Q: The starting design is an 88-residue minibinder: DEVFSFDELDEAYSRFSRRMARLAKSGESELSKKETEALYKAFNAIFEYMLYNEVDSVTKSEIREILREAGLGKYFDLFMRLLRELLQ

Its target is a Hyphomicrobiales phage tail assembly chaperone protein (E, or 41 or 14), possibly one domain of it: MKKQIVTLASPITINGKDVNEITLVREPIGRELGNFTPFDVAEGNIKALAYVLPKICSPHLPSTAIKDMSTGNIMAMTAGFNRFFDGLEPDGLVKTVETNPSQTTTSTTSPSQSDQKA

Modelled complex:
């Protein structure tokens, strides 16, 4: 069980005190996700963050405090959550994995999706 | 035994914080400074309990015990009255 320490981009005030660090004490268990997926939280969906992170953070942050965070702090919190899953894929929770033998004509071994010259 | 969900306690905490900020500006607080601090400590003790025990609700009896163990037992009745008011 591994905690994740989040260093905020700018301090927030909790109970009259400035706080620069929030600890995500553990990853959420399934029922703590509610109707959100782990991907909703990992991608920084504000509703998902505000629902899930209060259940695992110390000091306690109510949902409203998360909704009121600066974008920089939201990004920091999201990055902290993503660190729970570093053992899966380096670029987040979603990875195109070559487990798909019925890979139709695609990108069997995947050519680039976009071949644009911008 | 009354049951309070995490989401209810979270909402009550937000409402309490907002009310206290508003009353500090007006200077018209019905709670002493000591009472206000104790109520914040009571909320935090409950959230800490829920976080580390991985529970999504607490009963009134559990709140009583949590507050007693945190040295806040004398604020239990005040906390319960406030909590019910905030959840209306």
């Amino acid at each position: 069980m591994k905690k994740q320490i989040v260093t905020l981009a700018s301090p927030i005030t909790i109970n009259g005190k400035d706080v620069n660090e929030i600890t995500l004490v553990r990853e959420p268990i399934g029922r703590e996700l509610g109707n959100f997926t782990p991907f909703d939280v990992a991608e920084g969906n504000i509703k998902a963050l505000a629902y899930v992170l209060p259940k695992i953070c110390s000091p306690h942050l109510p949902s409203t405090a998360i909704k009121d965070m600066s974008t920089g702090n939201i990004m920091a919190m999201t990055a902290g959550f993503n660190r729970f899953f570093d053992g899966l894929e380096p670029d987040g929770l979603v990875k195109t994995v070559e487990t798909n033998p019925s890979q139709t004509t695609t990108s069997t071994t995947s050519p680039s999706q976009s071949d644009q010259k911008a | 035994d009354e049951v309070f969900s995490f989401d209810e306690l979270d909402e009550a905490y937000s409402r309490f914080s907002r009310r206290m900020a508003r009353l500090a500006k007006s200077g018209e607080s019905e709670l002493s400074k000591k009472e206000t601090e104790a109520l914040y400590k009571a909320f935090n003790a409950i959230f800490e309990y829920m976080l580390y025990n991985e529970v999504d609700s607490v009963t009134k009896s559990e709140i009583r015990e949590i507050l007693r163990e945190a040295g806040l037992g004398k604020y239990f009745d005040l906390f319960m009255r406030l909590l019910r008011e905030l959840l209306q």

How does the binder sit?

A: All structures and binding effects here are computed, not measured. The binder's first two helices meet a target loop running from Ser58 to Pro62, with binder Phe6, Asp10, Tyr13 and Phe47 gathered around target His60. The end of helix 2 and the following loop reach target Val25, Arg26 and Arg31.

Q: What happens on changing binder phenylalanine 6 to aspartate, aspartate 10 to leucine, phenylalanine 47 to serine and leucine 51 to tryptophan?

A: The first three contact target His60, while Leu51 rests against target Val25, Arg26 and Ile56. Predicted binding is far weaker, with no reliable placement of the binder. Stripping two rings from around His60 may contribute, but no single mutation can be blamed. The starting design remains the current lead.

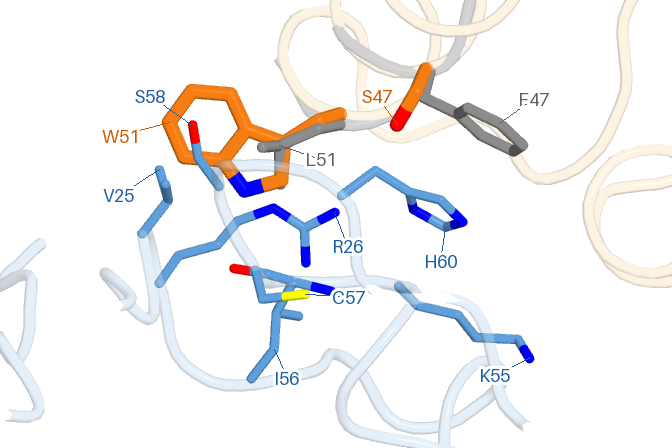
Leucine 51 to tryptophan and phenylalanine 47 to serine on the earlier pose, with old side chains gray, new ones orange and target residues, including Val25 and His60, blue. Only one of the repeated predictions is pictured each time, with dashes for its possible hydrogen bonds; the description keeps to bonds found in a majority of the models.

Q: What about glutamate 54 to isoleucine?

A: Glu54, in the loop after helix 2, forms a salt bridge with target Arg26 and a backbone hydrogen bond to target Arg31. The mutation is predicted to boost binding and is carried forward. Ile54 keeps the backbone bond and lies against target Arg26 and Ile29, so added nonpolar contact seems to outweigh the lost charge pair.

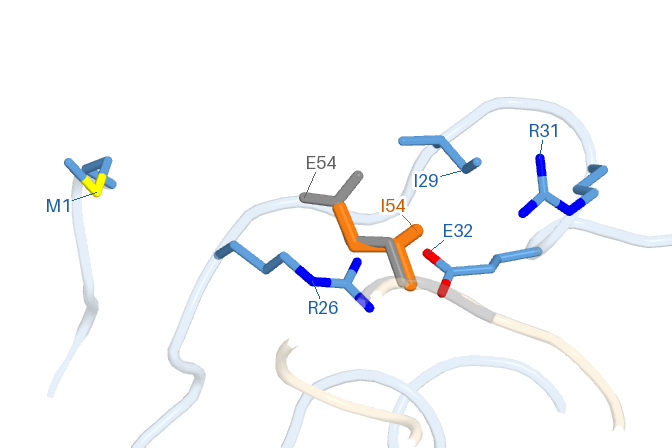
Glutamate 54 to isoleucine, with target Arg26, Ile29 and Arg31.

Q: And asparagine 44 to glutamine?

A: Asn44, on helix 2, only grazes target Asn15. This mutant is expected to be a stronger binder and becomes the current lead. Gln44 meets target Asn15 and His60 and hydrogen-bonds to the His60 backbone, probably thanks to its extra length, although binder Glu48 loses a hydrogen bond to target Ser58.

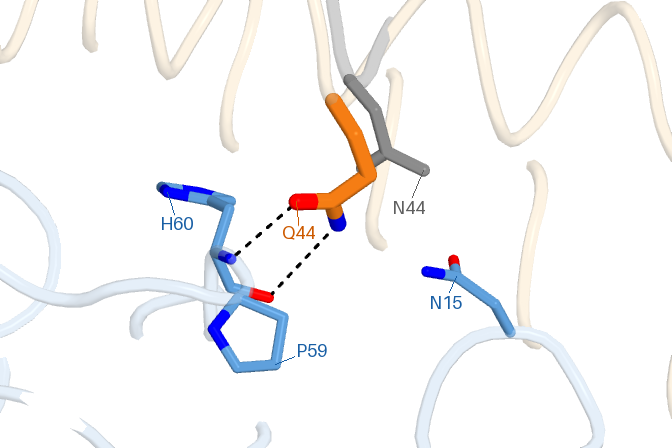
Asparagine 44 to glutamine, with target Asn15, Pro59 and His60.

Q: How about phenylalanine 6 to tyrosine, phenylalanine 47 to aspartate, leucine 51 to tyrosine and tyrosine 52 to phenylalanine?

A: Both phenylalanines touch target His60, and Leu51 and Tyr52 share target Val25. The combination is expected to hurt badly, yields no trustworthy pose and is dropped. A charge at 47 or crowding at 51 could be responsible.

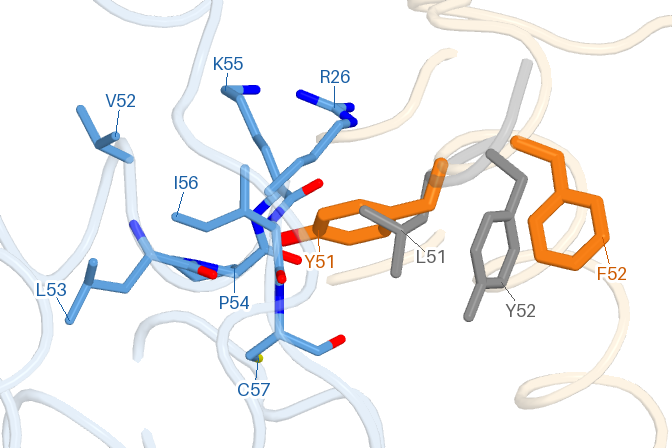
Leucine 51 to tyrosine and tyrosine 52 to phenylalanine on the earlier pose, with target Arg26 and Ile56.

Q: Tyrosine 13 to arginine, serine 14 to alanine, phenylalanine 47 to tyrosine and isoleucine 54 to alanine?

A: Tyr13 and Ser14 lie on target Pro62 and hydrogen-bond to target Asn15 and Thr64, respectively. Phe47 meets target His60, and Ile54 target Arg26 and Ile29. Predicted binding is much weaker, so the current lead stays. No dependable pose emerges to show which change matters most.

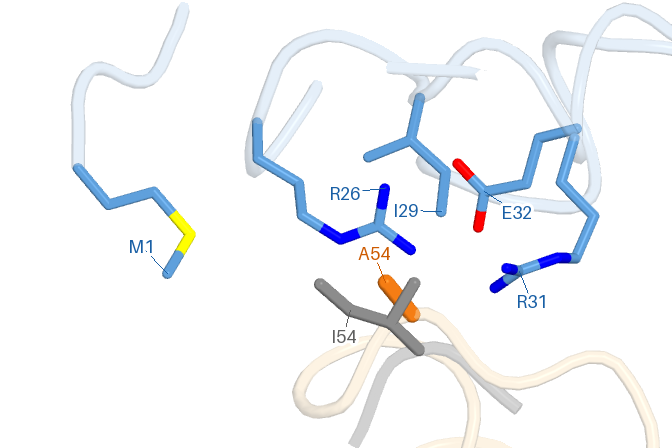
Isoleucine 54 to alanine, with target Arg26, Ile29 and Arg31.

Q: What does alanine 24 to lysine do?

A: Ala24, on helix 1, has no lasting contact with the target. The mutation is predicted to be deleterious and is not kept. Lys24 makes no lasting contact either, and binder Glu48 regains its bond to target Ser58, so the contacts don't explain the result.

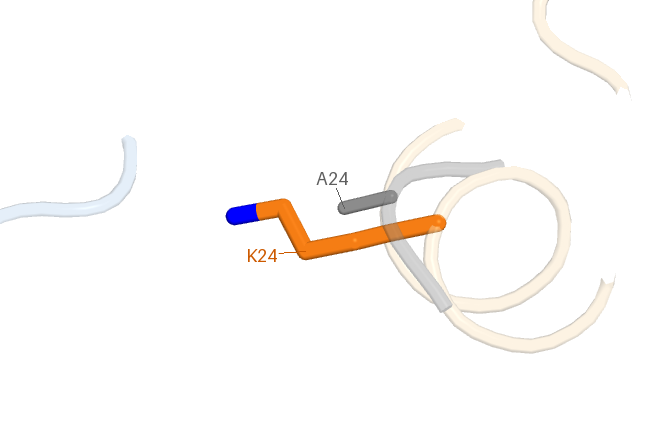
Alanine 24 to lysine, with no target residue close enough to draw.

Q: And phenylalanine 6 to tryptophan, tyrosine 13 to serine, leucine 51 to methionine and isoleucine 54 to tyrosine?

A: Phe6 covers target Pro54, Lys55 and His60, and Tyr13 target Asn15, His60 and Pro62. Leu51 and Ile54 both touch target Arg26. This set is predicted to diminish binding sharply and is discarded. Trp6 and Tyr54 retain their partners and Met51 reaches target Lys55 and Cys57, but Ser13 disengages and binder Asp7 loses its salt bridge to target Lys55. The missing ring at 13 is one plausible cause.

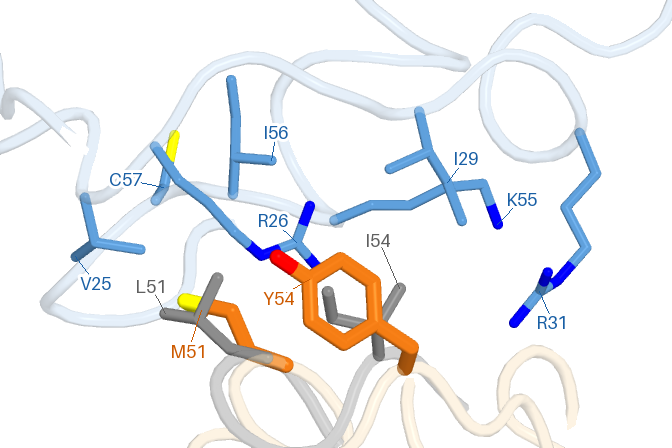
Leucine 51 to methionine and isoleucine 54 to tyrosine, with target Val25, Arg26 and Ile29.

Q: Glutamate 65 to arginine?

A: Glu65 sits on helix 3, without a steady target partner. The charge reversal is predicted to be neutral, and the current lead stands. Arg65 finds no partner either. The salt bridge from binder Asp7 to target Lys55 disappears, suggesting that it matters little.

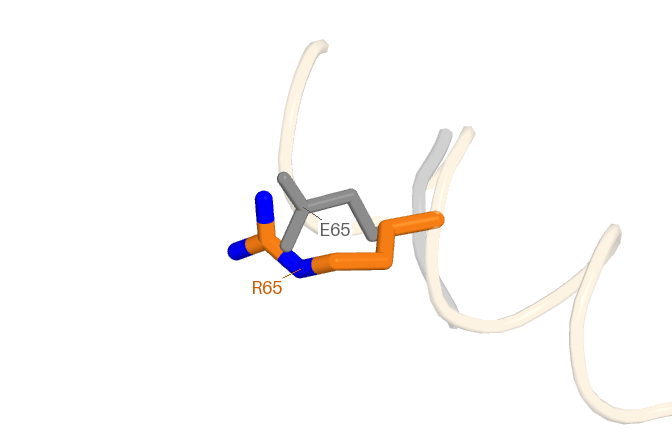
Glutamate 65 to arginine, with no target residue close enough to draw.

Q: What of serine 14 to aspartate, glutamate 37 to aspartate, tyrosine 52 to glutamate and isoleucine 54 to glutamine?

A: Ser14 bonds to target Thr64, Glu37 has no stable partner, Tyr52 leans on target Val25, and Ile54 on target Arg26 and Ile29. The mutant is expected to be a weaker binder and is set aside. Asp14 and Gln54 preserve those contacts and Asp37 brushes target Asn15. However, Glu52 leaves Val25 and binder Tyr13 loses its bond to Asn15, either of which might account for the decline.

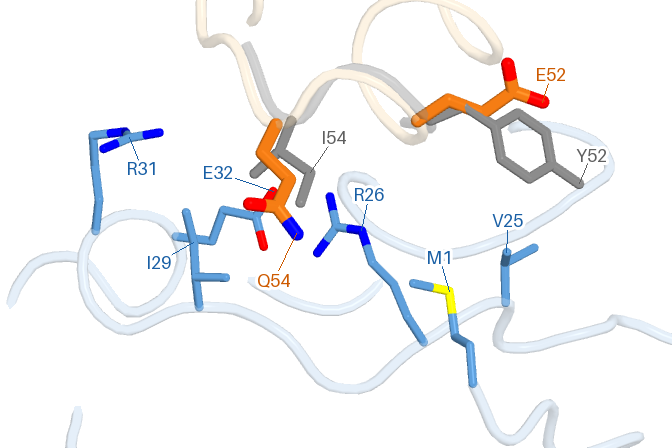
Isoleucine 54 to glutamine and tyrosine 52 to glutamate, with target Val25, Arg26 and Ile29.

Q: How does aspartate 10 to phenylalanine fare?

A: Asp10, on helix 1, rests on target Pro62 and hydrogen-bonds to target His60 and to both the side chain and backbone of target Ser63. Predicted binding is far weaker, so aspartate stays. The mutant has no convincing pose, probably because a bulky nonpolar ring cannot supply those bonds.

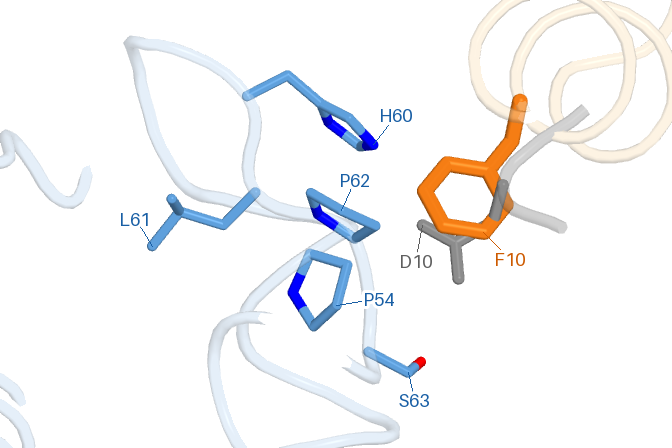
Aspartate 10 to phenylalanine, with target His60, Pro62 and Ser63.

Q: Tyrosine 40 to threonine?

A: Tyr40, on helix 2, lies against target Asn15. The mutation is expected to hurt greatly and is dropped. Thr40 still touches Asn15, so the contacts alone don't explain it; perhaps the ring's broad face matters.

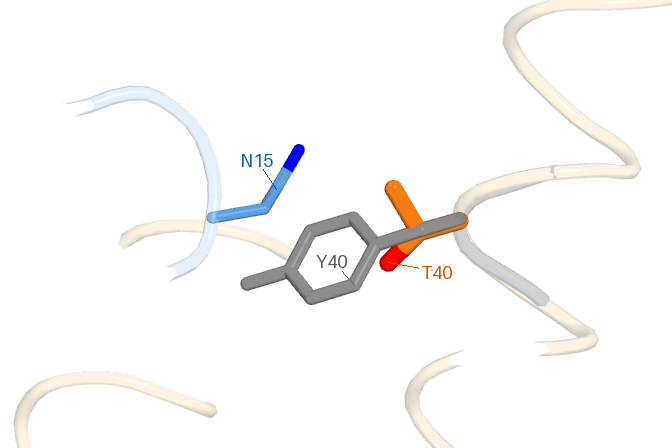
Tyrosine 40 to threonine, with target Asn15.

Q: And glutamine 44 to threonine?

A: Gln44 spans target Asn15 and His60. This change is predicted to diminish binding and is not adopted. Thr44 holds no steady contact, apparently being too short to reach.

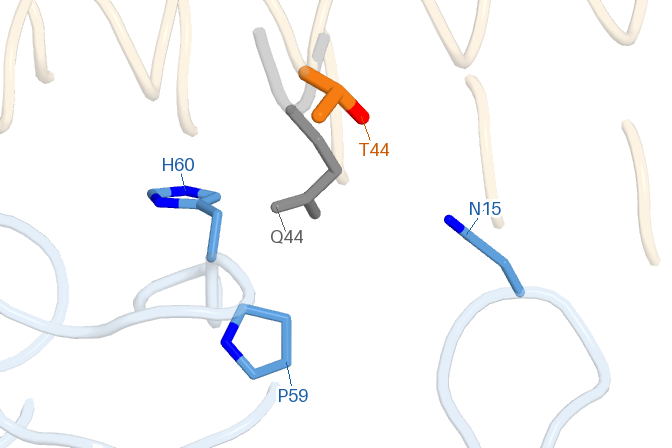
Glutamine 44 to threonine, with target Asn15, Pro59 and His60.

Q: What about tyrosine 13 to phenylalanine, glutamate 30 to serine, glutamine 44 to phenylalanine and leucine 51 to alanine?

A: Tyr13 and Gln44 both contact target Asn15 and His60, loop residue Glu30 has no steady partner, and Leu51 meets target Val25, Arg26 and Ile56. Together the mutations are predicted to be beneficial, and all four enter the current lead.

Phe13 gives up the Asn15 bond but stays on target His60 and Pro62. Phe44 settles against target Ile14, Pro59 and His60, Ala51 keeps only a backbone bond to target Arg26, and Ser30 remains unengaged. Binder Glu37 gains a hydrogen bond to target Asn15 and a salt bridge to target Lys17, and binder Glu48 bonds to target Ser58, while binder Asp7 loses its salt bridge. The nonpolar packing at 44 may drive the gain, but no mutant isolates it.

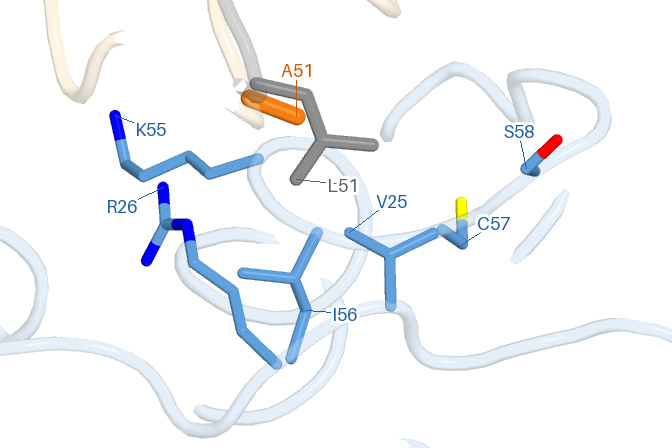
Leucine 51 to alanine, with target Val25, Arg26 and Ile56.

Q: Tyrosine 40 to leucine, phenylalanine 44 to methionine, glutamate 48 to leucine and isoleucine 54 to glutamate?

A: Their target partners include Asn15, Ile14, Ser58 and Ile29, respectively. The mutant is expected to be a much weaker binder, leaving the current lead unchanged. Leu40 and Glu54 keep their contacts, but Met44 misses Ile14 and Leu48 cannot bond to Ser58. Target Asn15 now hydrogen-bonds to binder Ser17 instead of Glu37. Several losses probably add up.

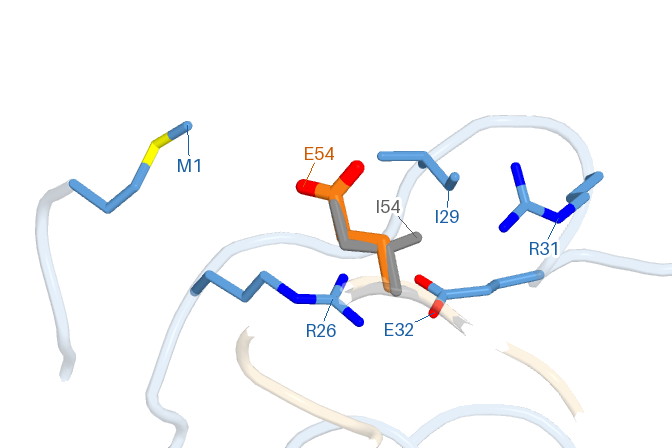
Isoleucine 54 to glutamate, with target Arg26, Ile29 and Arg31.

Q: What does aspartate 10 to leucine do alone?

A: Asp10 still bonds to target His60 and Ser63. Replacing it is predicted to be severely deleterious, with no reliable pose, so it stays. Leucine is fairly close to aspartate in shape, which points to lost polar bonds more than bulk.

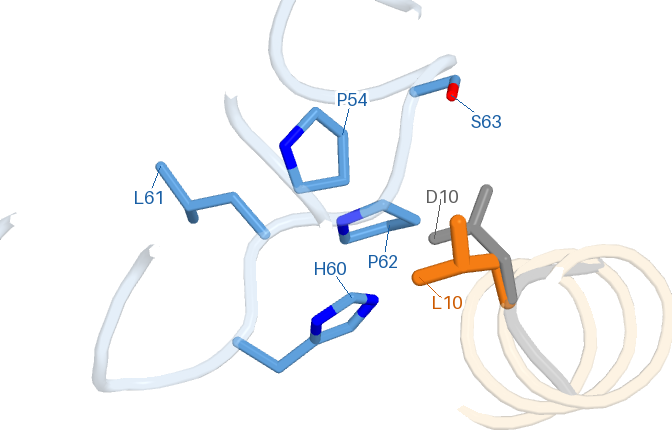
Aspartate 10 to leucine on the earlier pose, with target His60, Pro62 and Ser63.

Q: Phenylalanine 47 to valine?

A: Phe47, on helix 2, presses against target His60. Predicted binding is far weaker, and the mutation is dropped. Val47 still touches His60, but a small branched side chain presumably covers it less well than a ring.

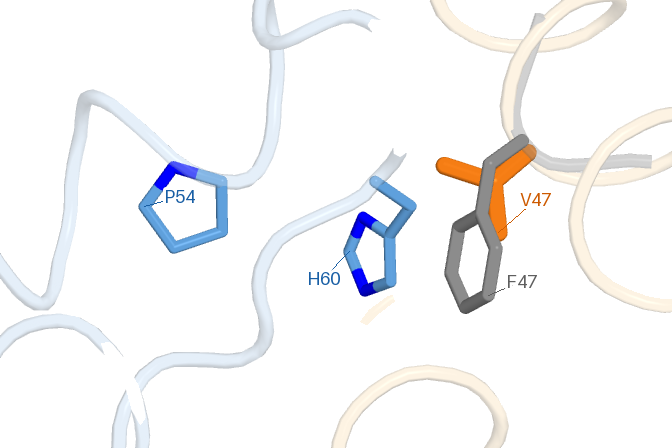
Phenylalanine 47 to valine, with target Pro54 and His60.

Q: And alanine 51 to glutamate?

A: Ala51 makes just its backbone bond to target Arg26. The mutation is expected to hurt substantially and is not kept. Glu51 retains that bond, meets target Val25, Lys55 and Ile56, and bonds to the backbone of target Cys57. Meanwhile binder Glu37, Glu48 and Tyr52 lose target Lys17, Ser58 and Val25, respectively. Fitting a charge into this partly nonpolar spot may be costly and unsettle helix 2.

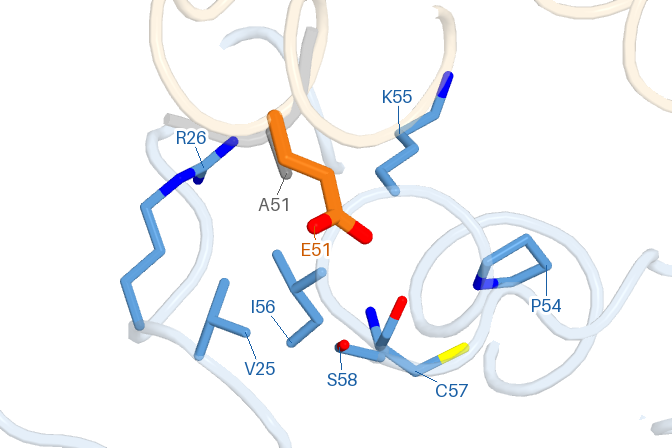
Alanine 51 to glutamate, with target Val25, Lys55, Ile56 and Cys57.

Q: Which design comes out best overall?

A: The one carrying Phe13, Ser30, Phe44, Ala51 and Ile54. Its interface is confidently modelled, and its predicted binding is far stronger than the starting design's. Its sequence is: DEVFSFDELDEAFSRFSRRMARLAKSGESSLSKKETEALYKAFFAIFEYMAYNIVDSVTKSEIREILREAGLGKYFDLFMRLLRELLQ

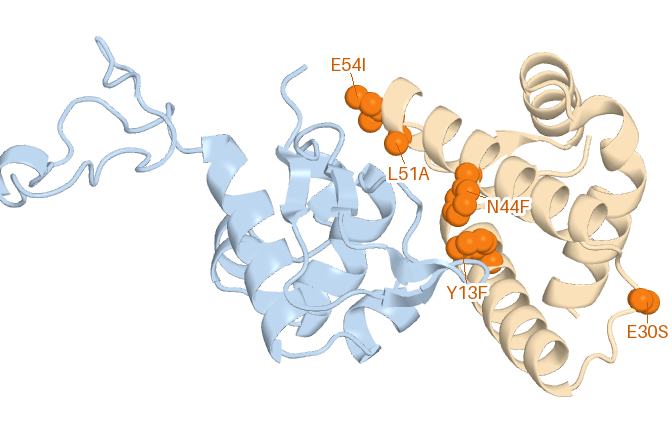
The final complex, target pale blue and binder pale orange, with side chains that differ from the start as orange spheres.

Q: What does this target want from a binder?

A: The predictions favor aspartate at binder position 10, bonding to target His60 and Ser63, with aromatic rings at 47 against His60 and at 40 against target Asn15. Single mutations support all three. Position 44 seems to need reach, from glutamine or, in the best design, phenylalanine, and isoleucine suits 54 beside target Ile29. Rings at 6, 13 and 52, glutamates at 37 and 48, and alanine at 51 complete the favored pattern, though their support comes from combined changes.

The predictions argue against nonpolar residues at 10, small side chains at 40, 44 or 47, and glutamate at 51, where touching more of the target comes with much weaker predicted binding.